Scientist: The binder covers a helical surface, part hydrophobic and part charged, on the MIT domain of the calpain-like protease palB from Emericella nidulans.

The target sequence is: MSRTSSAPSQKSLISRALKAERDVITASSQSQALDAAIDAAEHYMKALALTSSSKDRNVLDAKCKEWLTRAEKIKGSEDWRSVA

The starting antibody Fv is: VH: EVQLVQSGAEVKKPGSSVKVSCKASGYIFSYYSMHWVRQAPGQGLEWIGEIILPIDKINYNQKFKDRATLTVDKSTSTAYMELSSLRSEDTAVYYCARAGLYRGGRYALDIWGQGTLVTVSS VL: DIQMTQSPSSVSASVGDRVTITCKASQGISNYLAWYQQKPGKSPKLLIYAANNLASGVPSRFSDSGSGTDFTLTISSLQPEDFATYFCQQDRRTPWTFGGGTKVEIK

In silico complex, binder last:
């Protein structure tokens, strides 16, 4: 059933979230920036679900909220590049 | 299973207030926006407002700004909508609805409560 | 406020018909458009988000075309369970606004 790519680890999810964060910076459209910001938040949510340490959970929760906040600002802004 | 369960039907007199509750379950409440939408009998849908929980921001439809109050209790994952100075034209089904998290930054209302009928009559 | 003008207000159609419903925004909304289906006595159900993405579990006979200000919902082959009222809605700017609805009825 399981292969290495079918059940990502917490570390892998964090790595994907960090890549998504960088993709916001390099985005060429509001839609691409929003895709990347939502991806970052979702990867942090999935990583949080695999995390039991309360300290690590607090860090991941803060990152998730950060990227959900940035997605909202990007969606609502005429000048989305300034808030990305 | 993601669910929004609303409080029961209410009959109110003109001039009074109503507070409708919306209990969320099956997802992390503080990561999503909660919206309120009403529908008068045989009519279309009218947006009342939203709470954007990740940033604790409330946006009201200007039509309701002076009479509607949106609140949440994060400890019970419950949203509330209070409408004051009720009139007969406020008779409607009131819905809570969660905005989804979709690629492309779309926040369409993907989960709806069952609705709460509020009837305003003397 | 962005006004959403939906037409027609009603459609009388038979099972198997192709049904189209149009929605026009008073300002550009890019692809921040959703479609909902509502049956009598029930809550609205999300059909389409971001103009051309089917929500989970929605049959492929539903589709949307358009962007900017002009959007069309198409039901390619109407089924008995599709007799309902359909609403478009923009989520680009607050206040979020809905079209007036289109009732699809049995001919």
């Amino acid at each position: 059933m399981s292969r290495t790519s079918s059940a990502p680890s917490q570390k892998s999810l964090i790595s994907r979230a960090l890549k998504a964060e960088r993709d916001v910076i390099t985005a060429s459209s509001q839609s691409q920036a929003l895709d990347a910001a939502i991806d970052a938040a979702e990867h942090y949510m999935k990583a949080l679900a695999l995390t039991s340490s309360s300290k690590d959970r607090n860090v991941l929760d803060a990152k998730c909220k950060e990227w959900l906040t940035r997605a909202e600002k990007i969606k609502g802004s005429e000048d989305w590049r300034s808030v990305a | 299973e993601v669910q929004l369960v609303q409080s029961g039907a209410e009959v109110k007199k003109p001039g009074s207030s109503v507070k409708v509750s919306c209990k969320a379950s099956g997802y992390i409440f503080s990561y999503y926006s909660m919206h309120w939408v009403r529908q008068a009998p045989g009519q279309g849908l009218e947006w009342i407002g939203e709470i954007i929980l990740p940033i604790d921001k409330i946006n009201y439809n200007q039509k309701f700004k002076d009479r509607a109050t949106l609140t949440v209790d994060k400890s019970t994952s419950t949203a509330y909508m209070e409408l004051s100075s009720l009139r007969s034209e406020d008779t409607a089904v009131y819905y809570c609805a969660r905005a989804g998290l979709y690629r492309g930054g779309r926040y369409a209302l993907d989960i709806w409560g069952q609705g709460t009928l509020v009837t305003v009559s003397s | 406020d962005i006004q959403m003008t939906q037409s027609p207000s009603s459609v009388s159609a038979s099972v198997g018909d192709r049904v189209t419903i149009t929605c026009k925004a008073s300002q550009g909304i890019s692809n921040y458009l959703a479609w909902y289906q509502q049956k009598p006595g029930k809550s609205p159900k999300l059909l389409i988000y971001a103009a051309n993405n089917l929500a989970s579990g929605v049959p492929s006979r539903f589709s949307d075309s358009g962007s900017g200000t002009d959007f069309t919902l198409t039901i390619s082959s109407l089924q008995p369970e599709d007799f309902a009222t359909y609403f478009c809605q923009q989520d680009r700017r607050t206040p979020w606004t809905f079209g007036g609805g289109t009732k699809v009825e049995i001919k």

Colleague: All structures and binding effects here are inferred by computation, not measured. Numbering is sequential along each chain. Binder residues are labelled heavy or light; the others belong to the target.

Scientist: What does heavy Y31L do?

Colleague: It ranks lower than the start. Tyrosine lies against M45, L48, C64, K65 and L68 and hydrogen-bonds to D61. The leucine variant cannot be placed reliably, leaving the cause unclear.

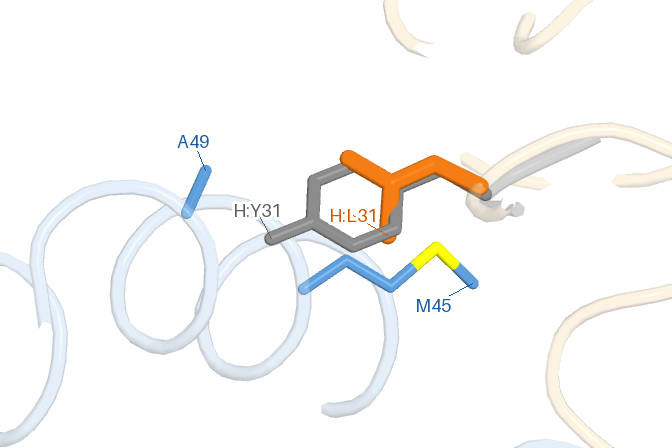
Heavy Y31L near M45 and A49, old binder overlaid on the new pose, with the old side chain gray, the new orange and target residues blue. Only one of the repeated predictions is pictured each time, with dashes for its possible hydrogen bonds; the text follows the consensus of the predictions, so the two can differ.

Scientist: And heavy R103V with light R93Y?

Colleague: That probably ranks lower. The arginines form salt bridges with D39 and E78, respectively. In a shifted pose, valine meets I38 and L68, and tyrosine meets G76, perhaps a poor exchange for paired charges.

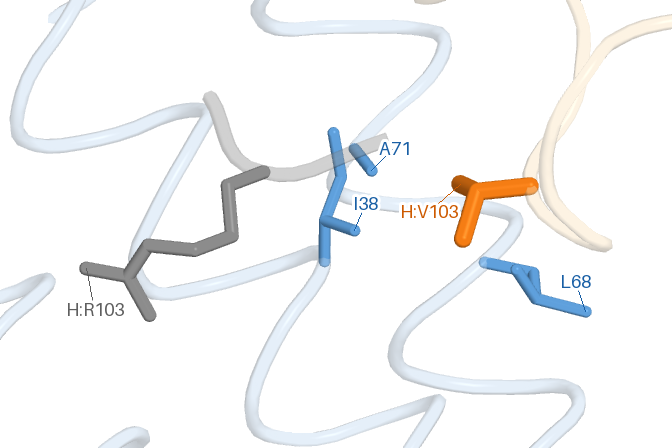
Heavy R103V near I38, L68 and A71, old binder overlaid on the new pose.

Scientist: What about light D91Y?

Colleague: It is predicted to be damaging. Tyrosine still touches K75 but loses the salt bridge and backbone hydrogen bond, suggesting that this lysine prefers an acidic partner.

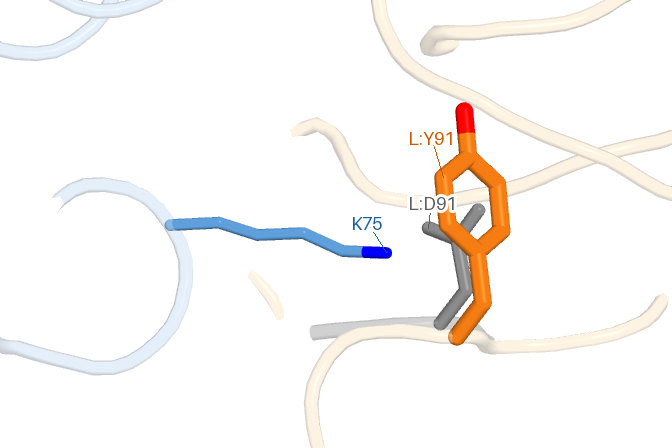
Light D91Y beside K75.

Scientist: Heavy Y102M with light R92D?

Colleague: The modelled interface deteriorates. Originally, tyrosine grazes I38 and arginine hydrogen-bonds to the K75 backbone. Neither replacement has a dependable placement, and neither can be blamed alone.

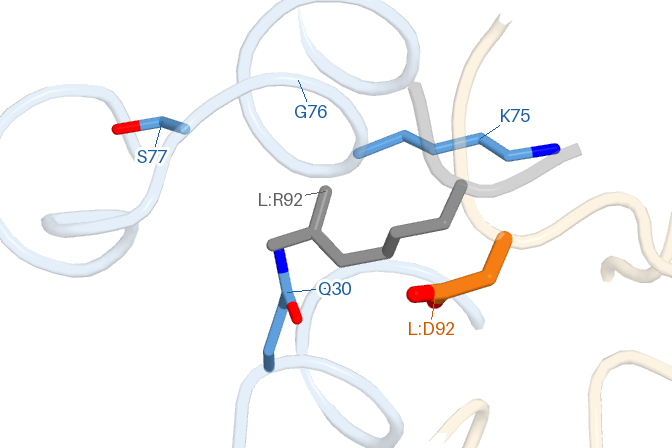
Light R92D near Q30, K75, G76 and S77.

Scientist: How do heavy Y102H and light Y32F fare?

Colleague: They rank higher, making this the running best. Histidine trades a glancing touch on I38 for a backbone hydrogen bond with E42. Phenylalanine, lacking the hydroxyl, keeps L34 and K75 and adds Q30. Either substitution could be responsible.

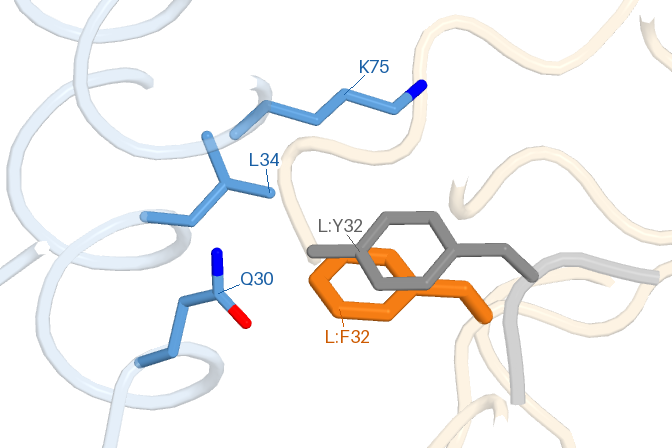
Light Y32F with Q30, L34 and K75.

Scientist: Heavy G105I with heavy R106K?

Colleague: The pair is predicted to be deleterious. Glycine skims L34, D35 and I38, while isoleucine finds no lasting partner. Lysine keeps arginine's salt bridge to D35 but loses the hydrogen bonds with S31 and K75, so charge alone may not suffice.

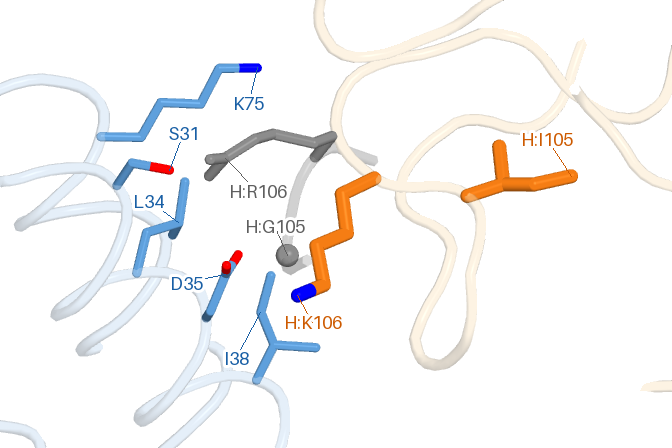
Heavy R106K and G105I near S31, D35, I38 and K75.

Scientist: And light F32H?

Colleague: It is predicted to be neutral, so phenylalanine stays. Histidine retains K75 and hydrogen-bonds to Q30 but leaves L34, plausibly balancing a polar gain against a hydrophobic loss.

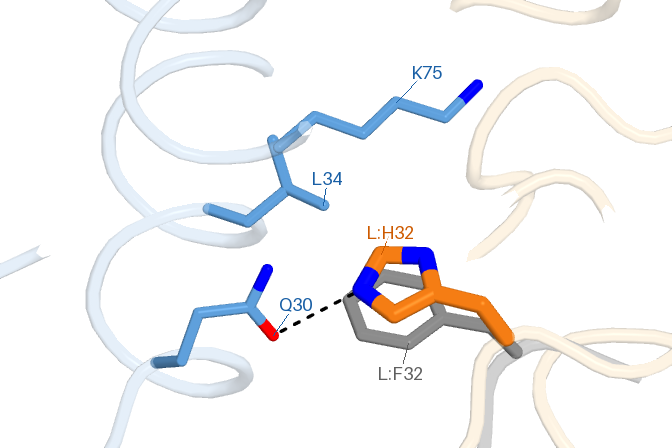
Light F32H with Q30, L34 and K75.

Scientist: What of heavy I52K, P54Y and L109F together?

Colleague: The modelled interface improves, and all three carry forward. Lysine adds a salt bridge to E72, which isoleucine simply touches. Tyrosine keeps proline's contact with L68 and hydrogen-bonds to E72. Neither residue at heavy 109 steadily engages the target. Complementing the glutamate may help, but this trial cannot divide the credit.

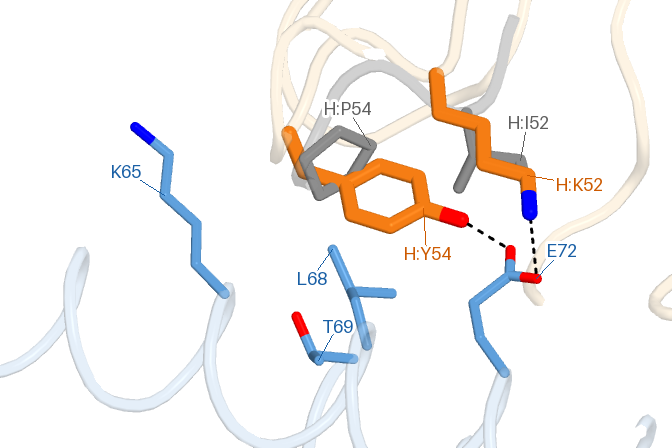
Heavy P54Y and I52K near K65, L68, T69 and E72.

Scientist: What about reverting with heavy H102Y?

Colleague: The ranking hardly moves, and histidine stays. Tyrosine gives up E42 and only brushes I38, so the E42 hydrogen bond seems dispensable here.

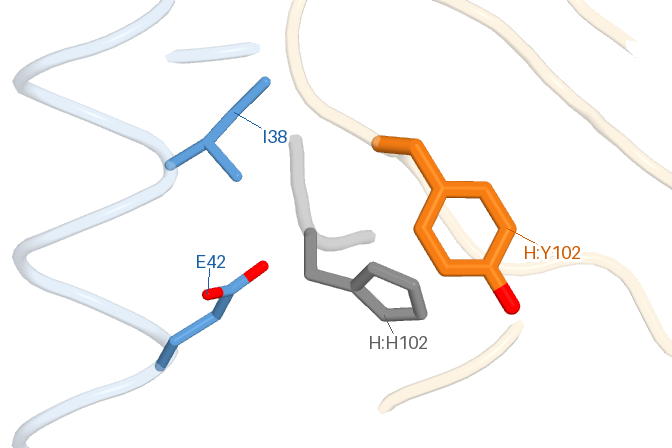
Heavy H102Y near I38 and E42.

Scientist: Heavy I55S?

Colleague: It is predicted to be neutral and is not kept. Serine settles against T69, which isoleucine only grazes, suggesting that hydrophobic bulk is unnecessary there.

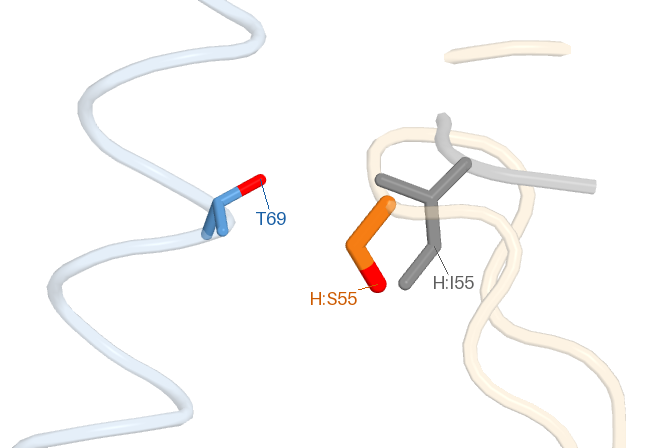
Heavy I55S beside T69.

Scientist: And heavy Y107W?

Colleague: It ranks about level, leaving the running best unchanged. The larger ring keeps tyrosine's K75 contact and spreads over L34, A71 and E72, yet the extra coverage brings no predicted benefit.

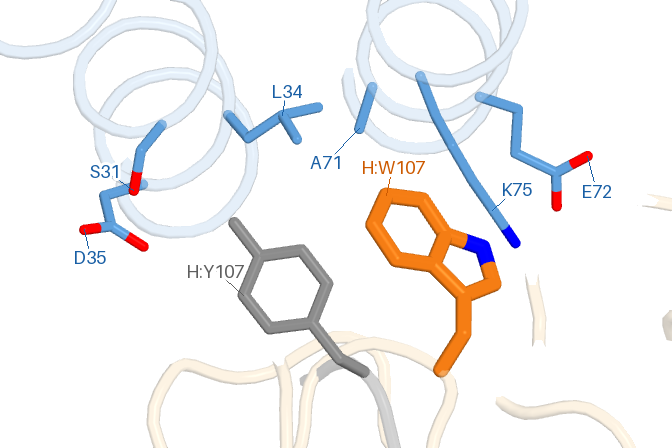
Heavy Y107W with L34, A71, E72 and K75.

Scientist: What does heavy Y31L do in this background?

Colleague: It is predicted to be advantageous and joins the running best. Leucine gives up L48 and the D61 hydrogen bond but keeps M45, C64, K65 and L68, a largely nonpolar patch suited to it. Since the same substitution ranks lower in the starting design, its value apparently depends on the intervening changes, though the contacts do not show how.

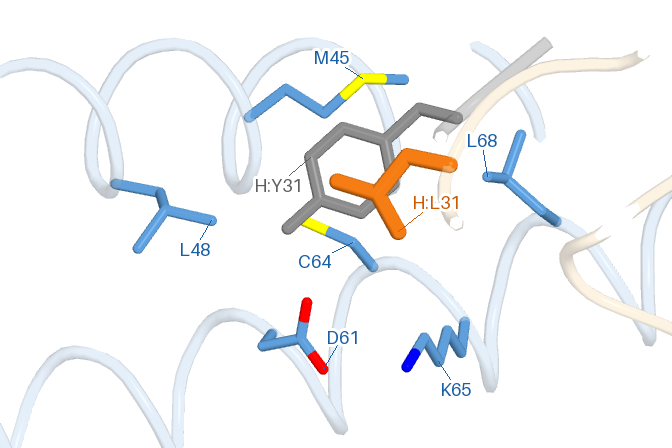
Heavy Y31L with M45, L48, D61, C64, K65 and L68.

Scientist: Heavy R103K with heavy G105Y?

Colleague: That ranks far lower. Arginine forms salt bridges with both D35 and D39; lysine keeps only the D39 bridge, though it gains a backbone hydrogen bond with E42. Tyrosine loses glycine's backbone hydrogen bond with K75 and finds no stable contact. Either loss could matter.

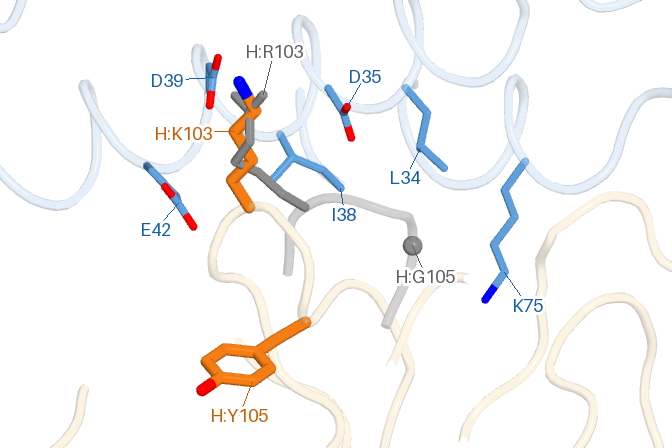
Heavy R103K and G105Y near D35, D39, E42 and K75.

Scientist: How about heavy K52N, R103N and Y107H?

Colleague: The modelled interface deteriorates sharply. At heavy 52, the E72 salt bridge becomes a hydrogen bond. Heavy 103 lets go of D35 and D39, and heavy 107 moves its hydrogen bond from E72 to K75. Removing positive charge opposite these acids is a plausible cause.

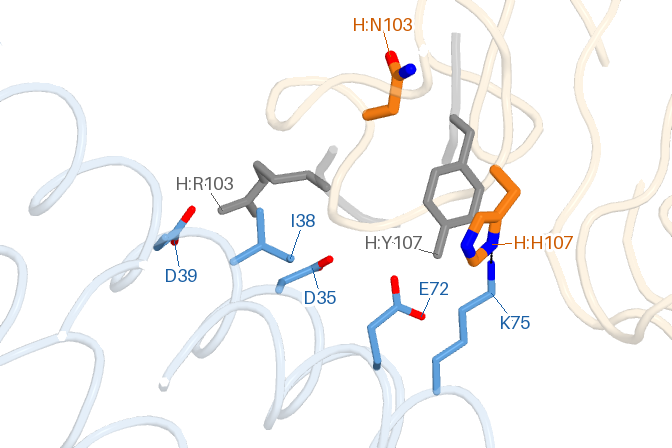
Heavy Y107H and R103N near D35, D39, E72 and K75.

Scientist: Heavy I28Q, L31I and K52N?

Colleague: Together they are predicted to be damaging. Glutamine keeps L48 and adds hydrogen bonds to R57 and D61. However, isoleucine, branching nearer the backbone than leucine, misses L68, and asparagine scarcely reaches E72. The new polar contacts apparently fail to compensate.

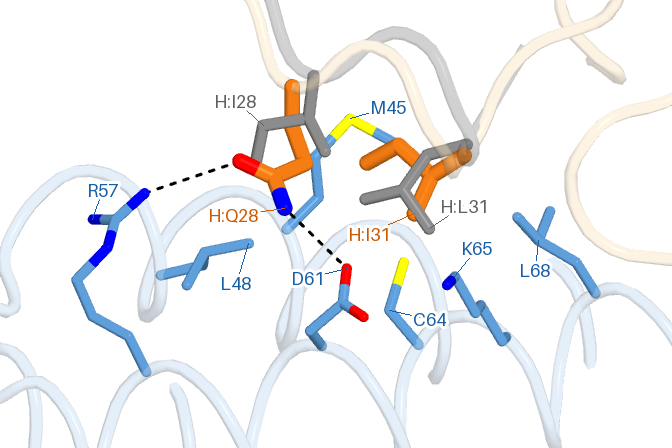
Heavy L31I and I28Q near M45, L48, R57, D61 and L68.

Scientist: And heavy S30Q with heavy G105F?

Colleague: They are predicted to be strongly deleterious. Glutamine loses serine's hydrogen bond to K65. Phenylalanine preserves the backbone bond with K75 and adds L34, I38, L68, A71 and E72, but heavy L31 loses L68 and heavy I55 loses T69. Bulk in place of glycine may disturb the surrounding fit.

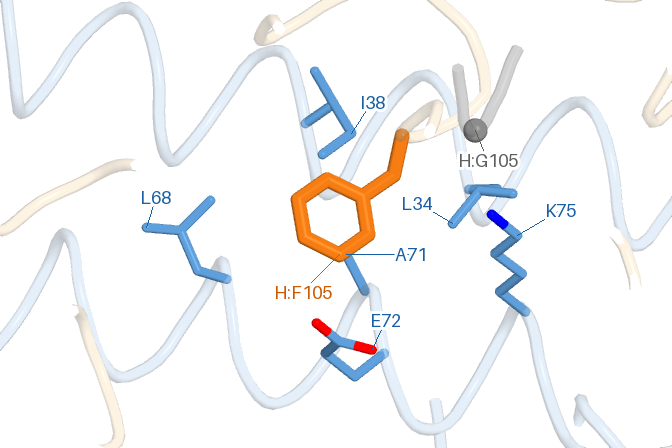
Heavy G105F with L34, I38, L68, A71, E72 and K75.

Scientist: What about heavy K52I, L53K and I55K?

Colleague: This trial ranks much lower. The E72 salt bridge passes from heavy 52 to heavy 55, which still touches T69, while heavy 53 has no steady partner before or after. These contacts do not explain so large a drop.

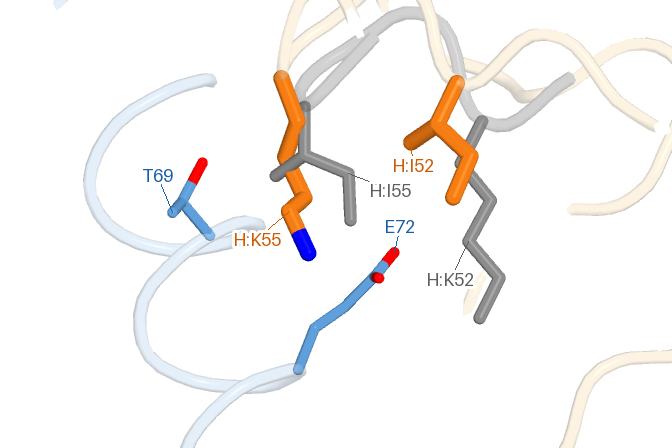
Heavy I55K and K52I near T69 and E72.

Scientist: And heavy K52I alone?

Colleague: It is predicted to be neutral, and lysine stays. Isoleucine only brushes E72, so that salt bridge appears optional. The preceding drop therefore probably involves the lysines at heavy 53 or 55, alone or in combination.

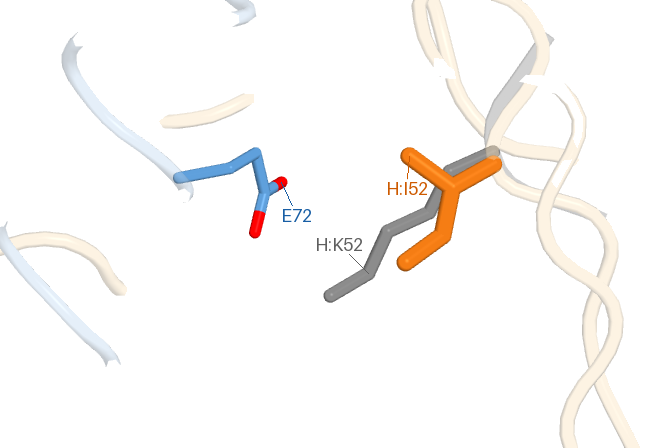
Heavy K52I beside E72.

Scientist: Which design is best overall?

Colleague: The one with heavy Y31L, I52K, P54Y, Y102H and L109F, plus light Y32F. It ranks far higher than the start, and its interface is predicted with confidence.

Its sequence is: VH: EVQLVQSGAEVKKPGSSVKVSCKASGYIFSLYSMHWVRQAPGQGLEWIGEIKLYIDKINYNQKFKDRATLTVDKSTSTAYMELSSLRSEDTAVYYCARAGLHRGGRYAFDIWGQGTLVTVSS VL: DIQMTQSPSSVSASVGDRVTITCKASQGISNFLAWYQQKPGKSPKLLIYAANNLASGVPSRFSDSGSGTDFTLTISSLQPEDFATYFCQQDRRTPWTFGGGTKVEIK

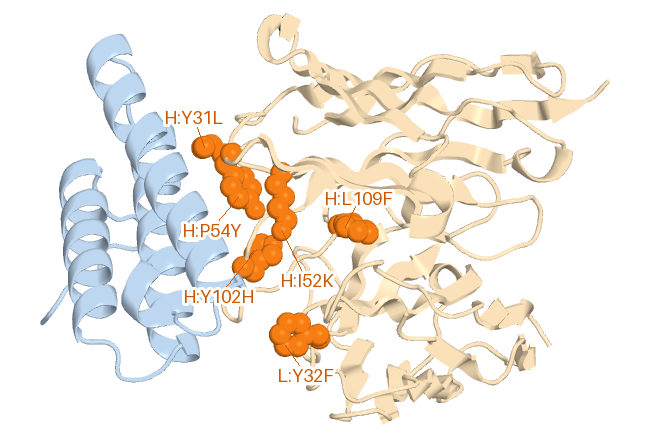
The final complex, with the target pale blue, the binder pale orange and side chains differing from the start as orange spheres.

Scientist: What does this target want from a binder?

Colleague: The predictions favor nonpolar packing around M45, C64 and L68, supplied by leucine at heavy 31 once the other substitutions are present. Tyrosine at heavy 54 spans L68 and E72, though its contribution is never isolated. They also favor aspartate at light 91, facing K75 in the starting design. With evidence only from combined substitutions, they favor arginine at heavy 103 opposite D35 and D39, and glycine at heavy 105.

Heavy 52, 55, 102 and 107 and light 32 each tolerate an alternative. The predictions argue against bulk at heavy 105, replacing the charged residues at heavy 103 or light 91, and introducing lysines at heavy 53 and 55 together. Added contacts alone do not reliably improve the modelled interface.